Designing a minibinder against an AraC effector-binding domain

The target is an AraC effector-binding domain-containing protein from Alphaproteobacteria.

Target sequence: MLTLPTIVERAAQPYVAIRKRVTIPFDAVIGPTMDAMFAAVKAKALQPVGPAFFKYNIVNMPDLEIEFGVPVGTQVASDGQLIGGTLPAGRYAQTTYWGHYDNLMDVNAILIGWAKEKGLAWDAIAGNDGDHFAARLEIYPNSPDEEPDPDKWETTVAIKIRD

Starting binder sequence: NERKKEQLKQLAALLVQFYKNGNIETAKKVLRFIVSFIKRNGENIEESIKSFPEEVREIMYEVASKSDDEDVRKLLEILQ

All structures and outcomes here come from computed predictions, not from measurements.

Problem 1. Each mutant is compared with the parent sequence, the best binder so far. Binder L11 has no steady target contact, V30 rests on target I110, and R32 forms a salt bridge with target D106. Is predicted binding preserved, improved or reduced following L11I/V30L/R32L?

Solution. Greatly reduced, and the parent sequence stays. The mutant has no reliable pose. A larger residue may crowd I110, and leucine cannot pair with D106, but the three effects cannot be separated.

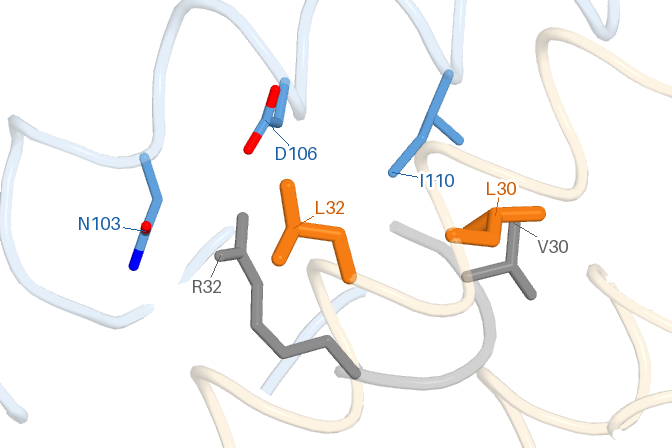
V30L and R32L near target N103, D106 and I110, with old side chains gray, new ones orange and target residues blue. Only one of the repeated predictions is pictured each time, with dashes for its possible hydrogen bonds; the text follows the consensus of the predictions, so the two can differ.

Problem 2. Binder Q7 grazes target T3, Q17 lies against target E117, and T26 against target I110. I can only afford mutants predicted to bind better. Does Q7S/Q17K/T26M qualify?

Solution. It doesn't; predicted binding goes down, and the mutant is dropped. Its placement is uncertain, so no contacts explain the loss.

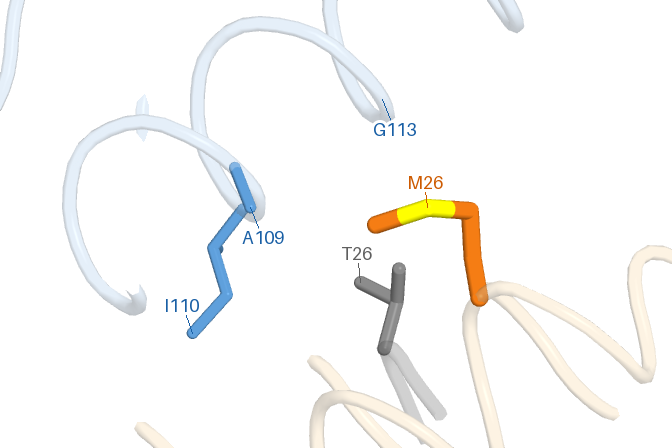
T26M near target A109, I110 and G113.

Problem 3. Binder R32, in the second helix, pairs with target D106. True or false: R32K strengthens predicted binding.

Solution. False; it is essentially unchanged, and R32 stays. The shorter lysine loses the salt bridge and only brushes target N103, suggesting that this bridge is not essential.

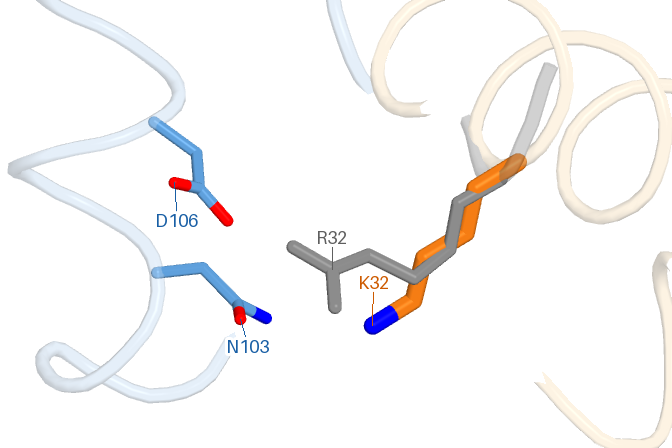
R32K near target N103 and D106.

Problem 4. Binder Q17 touches target E117, F33 packs against target L2, Y97, V107 and I110, and D68 sits in a loop without steady target contact. Would Q17E/F33L/D68E be a step backward in the predictions?

Solution. No, a large step forward, and this becomes the parent sequence. L33 touches target L2 and N103, E17 sits near the like-charged target E117, and E68 still makes no steady contact. Binder L11 now reaches target L2 and binder S36 hydrogen-bonds to N103, while binder R40 loses its hydrogen bond to the target D151 backbone. The smaller leucine may let the helices settle better, but no substitution can be credited alone.

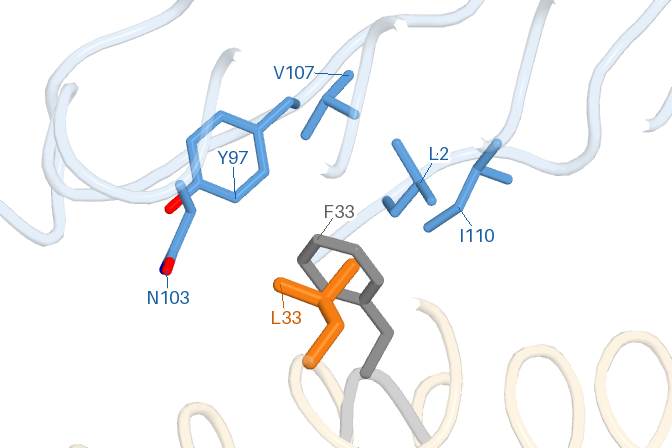
F33L near target L2, Y97, N103, V107 and I110.

Problem 5. Binder E17 is near target E117, R32 pairs with target D106, and L33 touches target L2 and N103. Does E17G/R32K/L33V preserve, improve or reduce predicted binding?

Solution. It reduces it sharply, so nothing is kept. No dependable pose emerges. Since R32K alone was tolerated earlier, suspicion falls on glycine and valine, which both suit helices less well than the residues they replace.

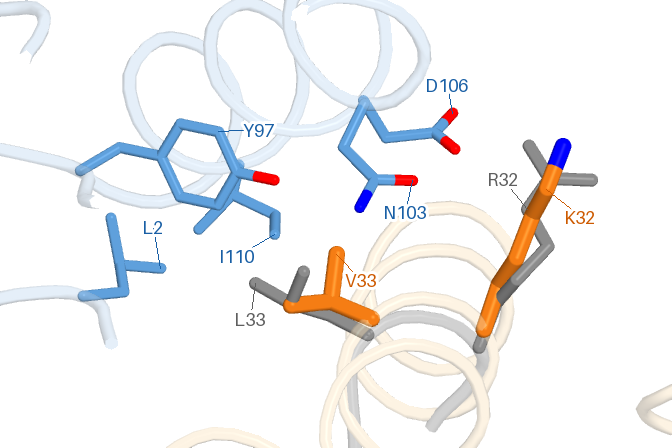
L33V and R32K near target L2, Y97, N103, D106 and I110.

Problem 6. Binder S36, in the second helix, hydrogen-bonds to target N103. My budget covers only predicted improvements. Does S36D qualify?

Solution. It doesn't; predicted binding is flat, and S36 stays. Aspartate also bonds to N103, and binder R32 gains a hydrogen bond there. One small polar group apparently serves as well as the other.

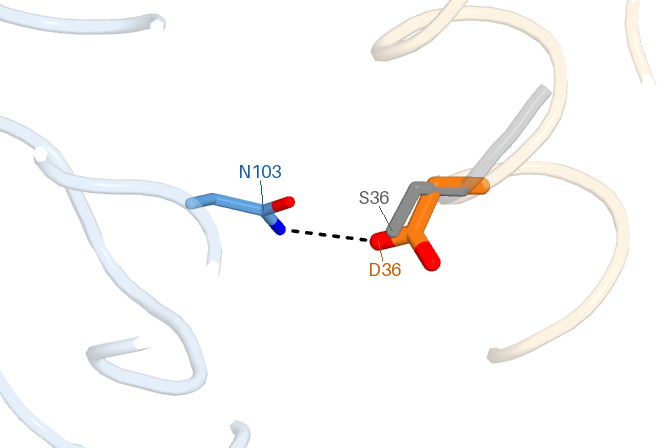
S36D near target N103.

Problem 7. Binder N21, in the first helix, rests against target E117 and hydrogen-bonds to it. True or false: N21D strengthens modelled binding.

Solution. False; modelled binding gets weaker, and N21 stays. Aspartate still touches E117, but trades a hydrogen bond for a like charge, the probable cause. Binder E17 and F18 draw away from E117, and new packing of binder L14 on target L2 and F18 on target I110 does not compensate.

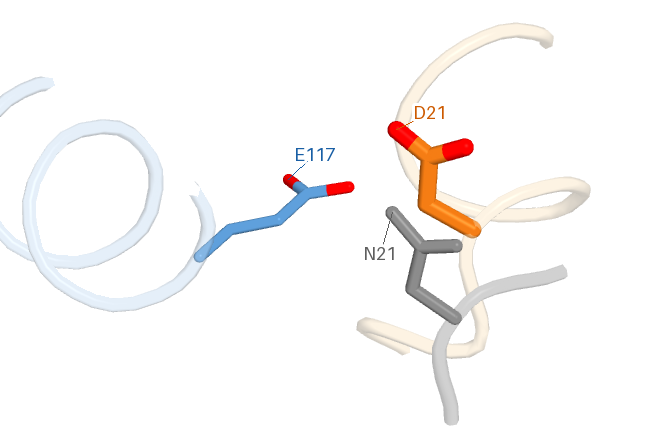
N21D near target E117.

Problem 8. Binder E17 neighbors target E117, L33 contacts target L2 and N103, and R40 only skims target D151. Would E17Q/L33S/R40G be a predicted step backward?

Solution. Yes, predicted binding worsens greatly, and the parent sequence stands. The model cannot place this mutant with confidence. Serine may offer too little nonpolar surface and glycine may loosen the helix, though neither is tested alone.

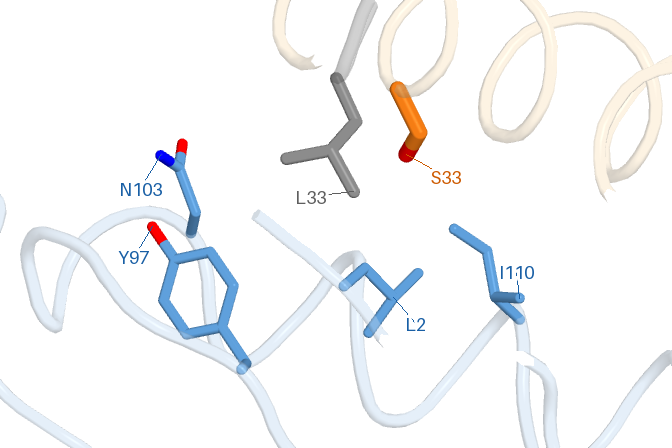
L33S near target L2, Y97, N103 and I110.

Problem 9. Binder R40, in the second helix, makes only glancing contact with target D151. Is expected binding preserved, improved or reduced following R40F?

Solution. Reduced, so R40 stays. Phenylalanine packs against target H100, P150 and D151, yet the added contact brings no benefit. A positive charge probably suits the acidic D151 better than an aromatic ring does.

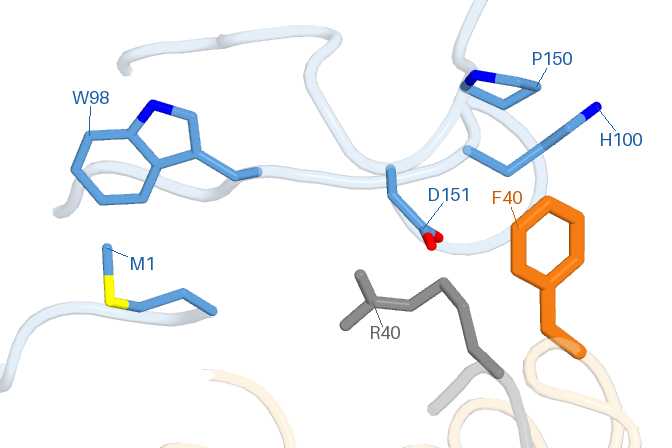
R40F near target M1, W98, H100, P150 and D151.

Problem 10. Binder T26, in the second helix, lies against target I110 and G113. I can pay only for predicted gains. Does T26L qualify?

Solution. It qualifies; predicted binding rises substantially, and this is the new parent sequence. Leucine covers target A109 and G113, whose small size probably leaves room on the target helix for its larger nonpolar side chain. It also favors a helix more than threonine does. Binder E17 gains a salt bridge with target K118, binder F18 reaches I110, and binder R32 replaces S36 in hydrogen-bonding to target N103.

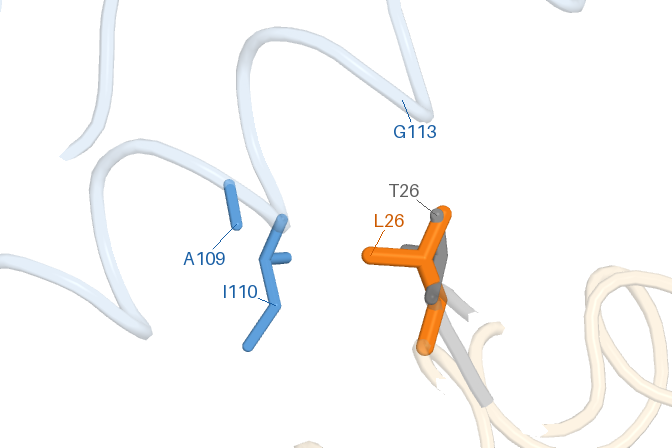
T26L near target A109, I110 and G113.

Problem 11. Binder Q7 touches target M1, and E17 pairs with target K118 close to E117. Binder K29 lies along target D106, A109 and I110, forming a salt bridge with D106. True or false: Q7L/E17K/K29Y strengthens predicted binding.

Solution. False; it gets far weaker, and the mutant is discarded. No trustworthy pose is found. Giving up both salt bridges is a plausible cause, but the substitutions' shares are unknown.

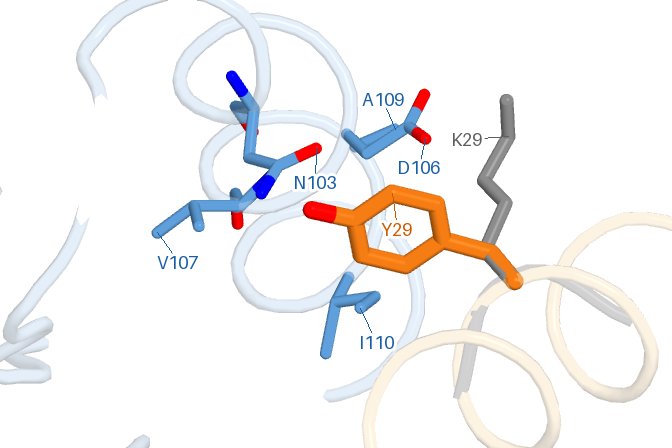
K29Y, laid onto the parent sequence's pose, near target N103, D106, V107, A109 and I110.

Problem 12. Binder L11 packs against target L2, N21 hydrogen-bonds to target E117, and V30 rests on target I110. Would L11K/N21E/V30E set the binder back in the model?

Solution. Yes, modelled binding worsens greatly, and the parent sequence is retained. The pose is unresolved. Two nonpolar contact residues become charged, and another acid is placed where it could repel E117, echoing N21D. Any of these could be responsible.

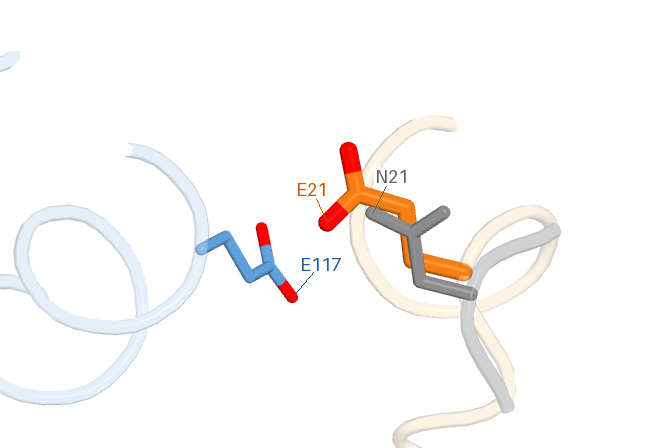
N21E near target E117.

Problem 13. Binder R40 now lies against target D151, forms a salt bridge with it, and hydrogen-bonds to the target W98 backbone. Is predicted binding preserved, improved or reduced following R40K?

Solution. Preserved, and R40 stays. Lysine keeps the packing and salt bridge with D151 but loses the backbone bond, suggesting that the charge matters more.

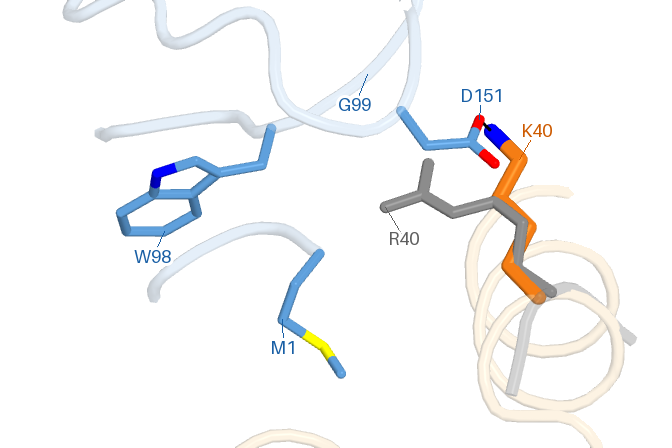
R40K near target M1, W98, G99 and D151.

Problem 14. Binder R32 engages target N103 and D106, R40 engages target W98 and D151, and loop residue N44 has no steady target contact. With funds only for predicted improvements, should I make R32K/R40S/N44D?

Solution. No; predicted binding goes down, and the parent sequence holds. K32 and S40 barely reach the target, losing both arginines' salt bridges and hydrogen bonds, while D44 makes no steady contact. The earlier single mutants point toward the lost charge at 40, without isolating it.

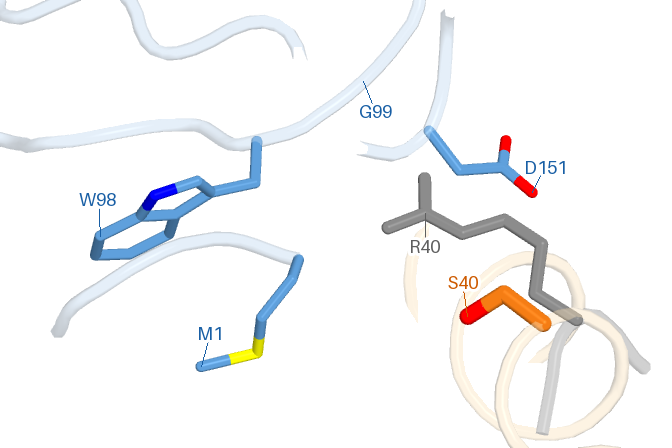
R40S near target M1, W98, G99 and D151.

Problem 15. Binder Q7 touches target M1, E17 pairs with target K118, and N21 hydrogen-bonds to target E117. True or false: Q7I/E17Q/N21H strengthens computed binding.

Solution. False; computed binding is much weaker, and the mutant is set aside. I7 still touches M1, and both Q17 and H21 hydrogen-bond to E117. The lost K118 salt bridge may contribute, but these reasonable-looking contacts do not explain so large a drop.

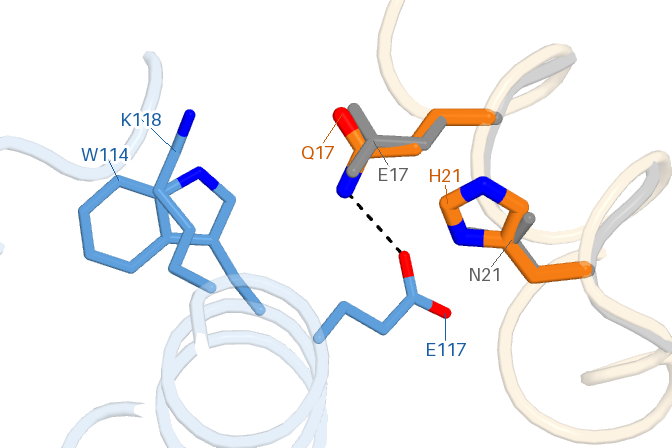
E17Q and N21H near target W114, E117 and K118.

The best design overall comes from Problem 10 and carries Q17E/T26L/F33L/D68E. Its interface is confidently modelled, and its predicted binding is far better than that of the starting binder.

Final binder sequence: NERKKEQLKQLAALLVEFYKNGNIELAKKVLRLIVSFIKRNGENIEESIKSFPEEVREIMYEVASKSEDEDVRKLLEILQ

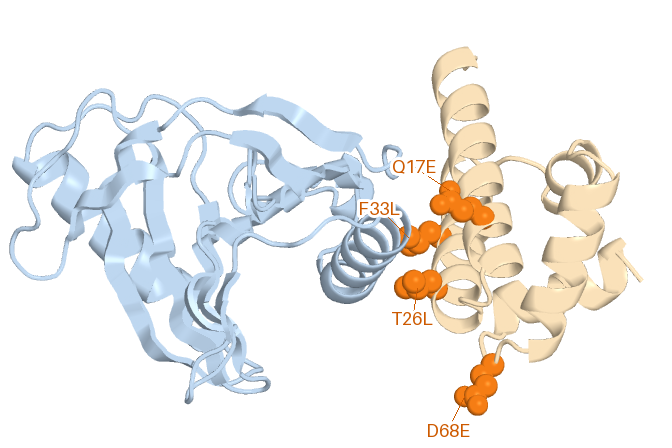
The final complex, with the target pale blue, the binder pale orange and side chains that differ from the start as orange spheres.

The predictions favor nonpolar cover for the target helix bearing A109, I110, G113 and W114, supplied by binder F18, L26 and V30. Leucine at 26 is the only gain traced to a single substitution. Binder L11, L14 and F37 cover the target's N-terminal residues. Leucine at 33 belongs to an improved combination, whereas valine and serine there appear only in much poorer ones.

Around this patch, the predictions favor matched polar partners: on the binder, a neutral hydrogen-bonding asparagine at 21 for target E117, and arginine or lysine at 40 for target D151. The best design also pairs binder E17 with target K118 and binder K29 with target D106, though neither is tested alone. Binder position 32 tolerates lysine and 36 tolerates aspartate. The predictions argue against an acid at 21 or an aromatic ring in place of the charge at 40 and, less certainly, against charges at 11 and 30 or glycine in the contacting helices.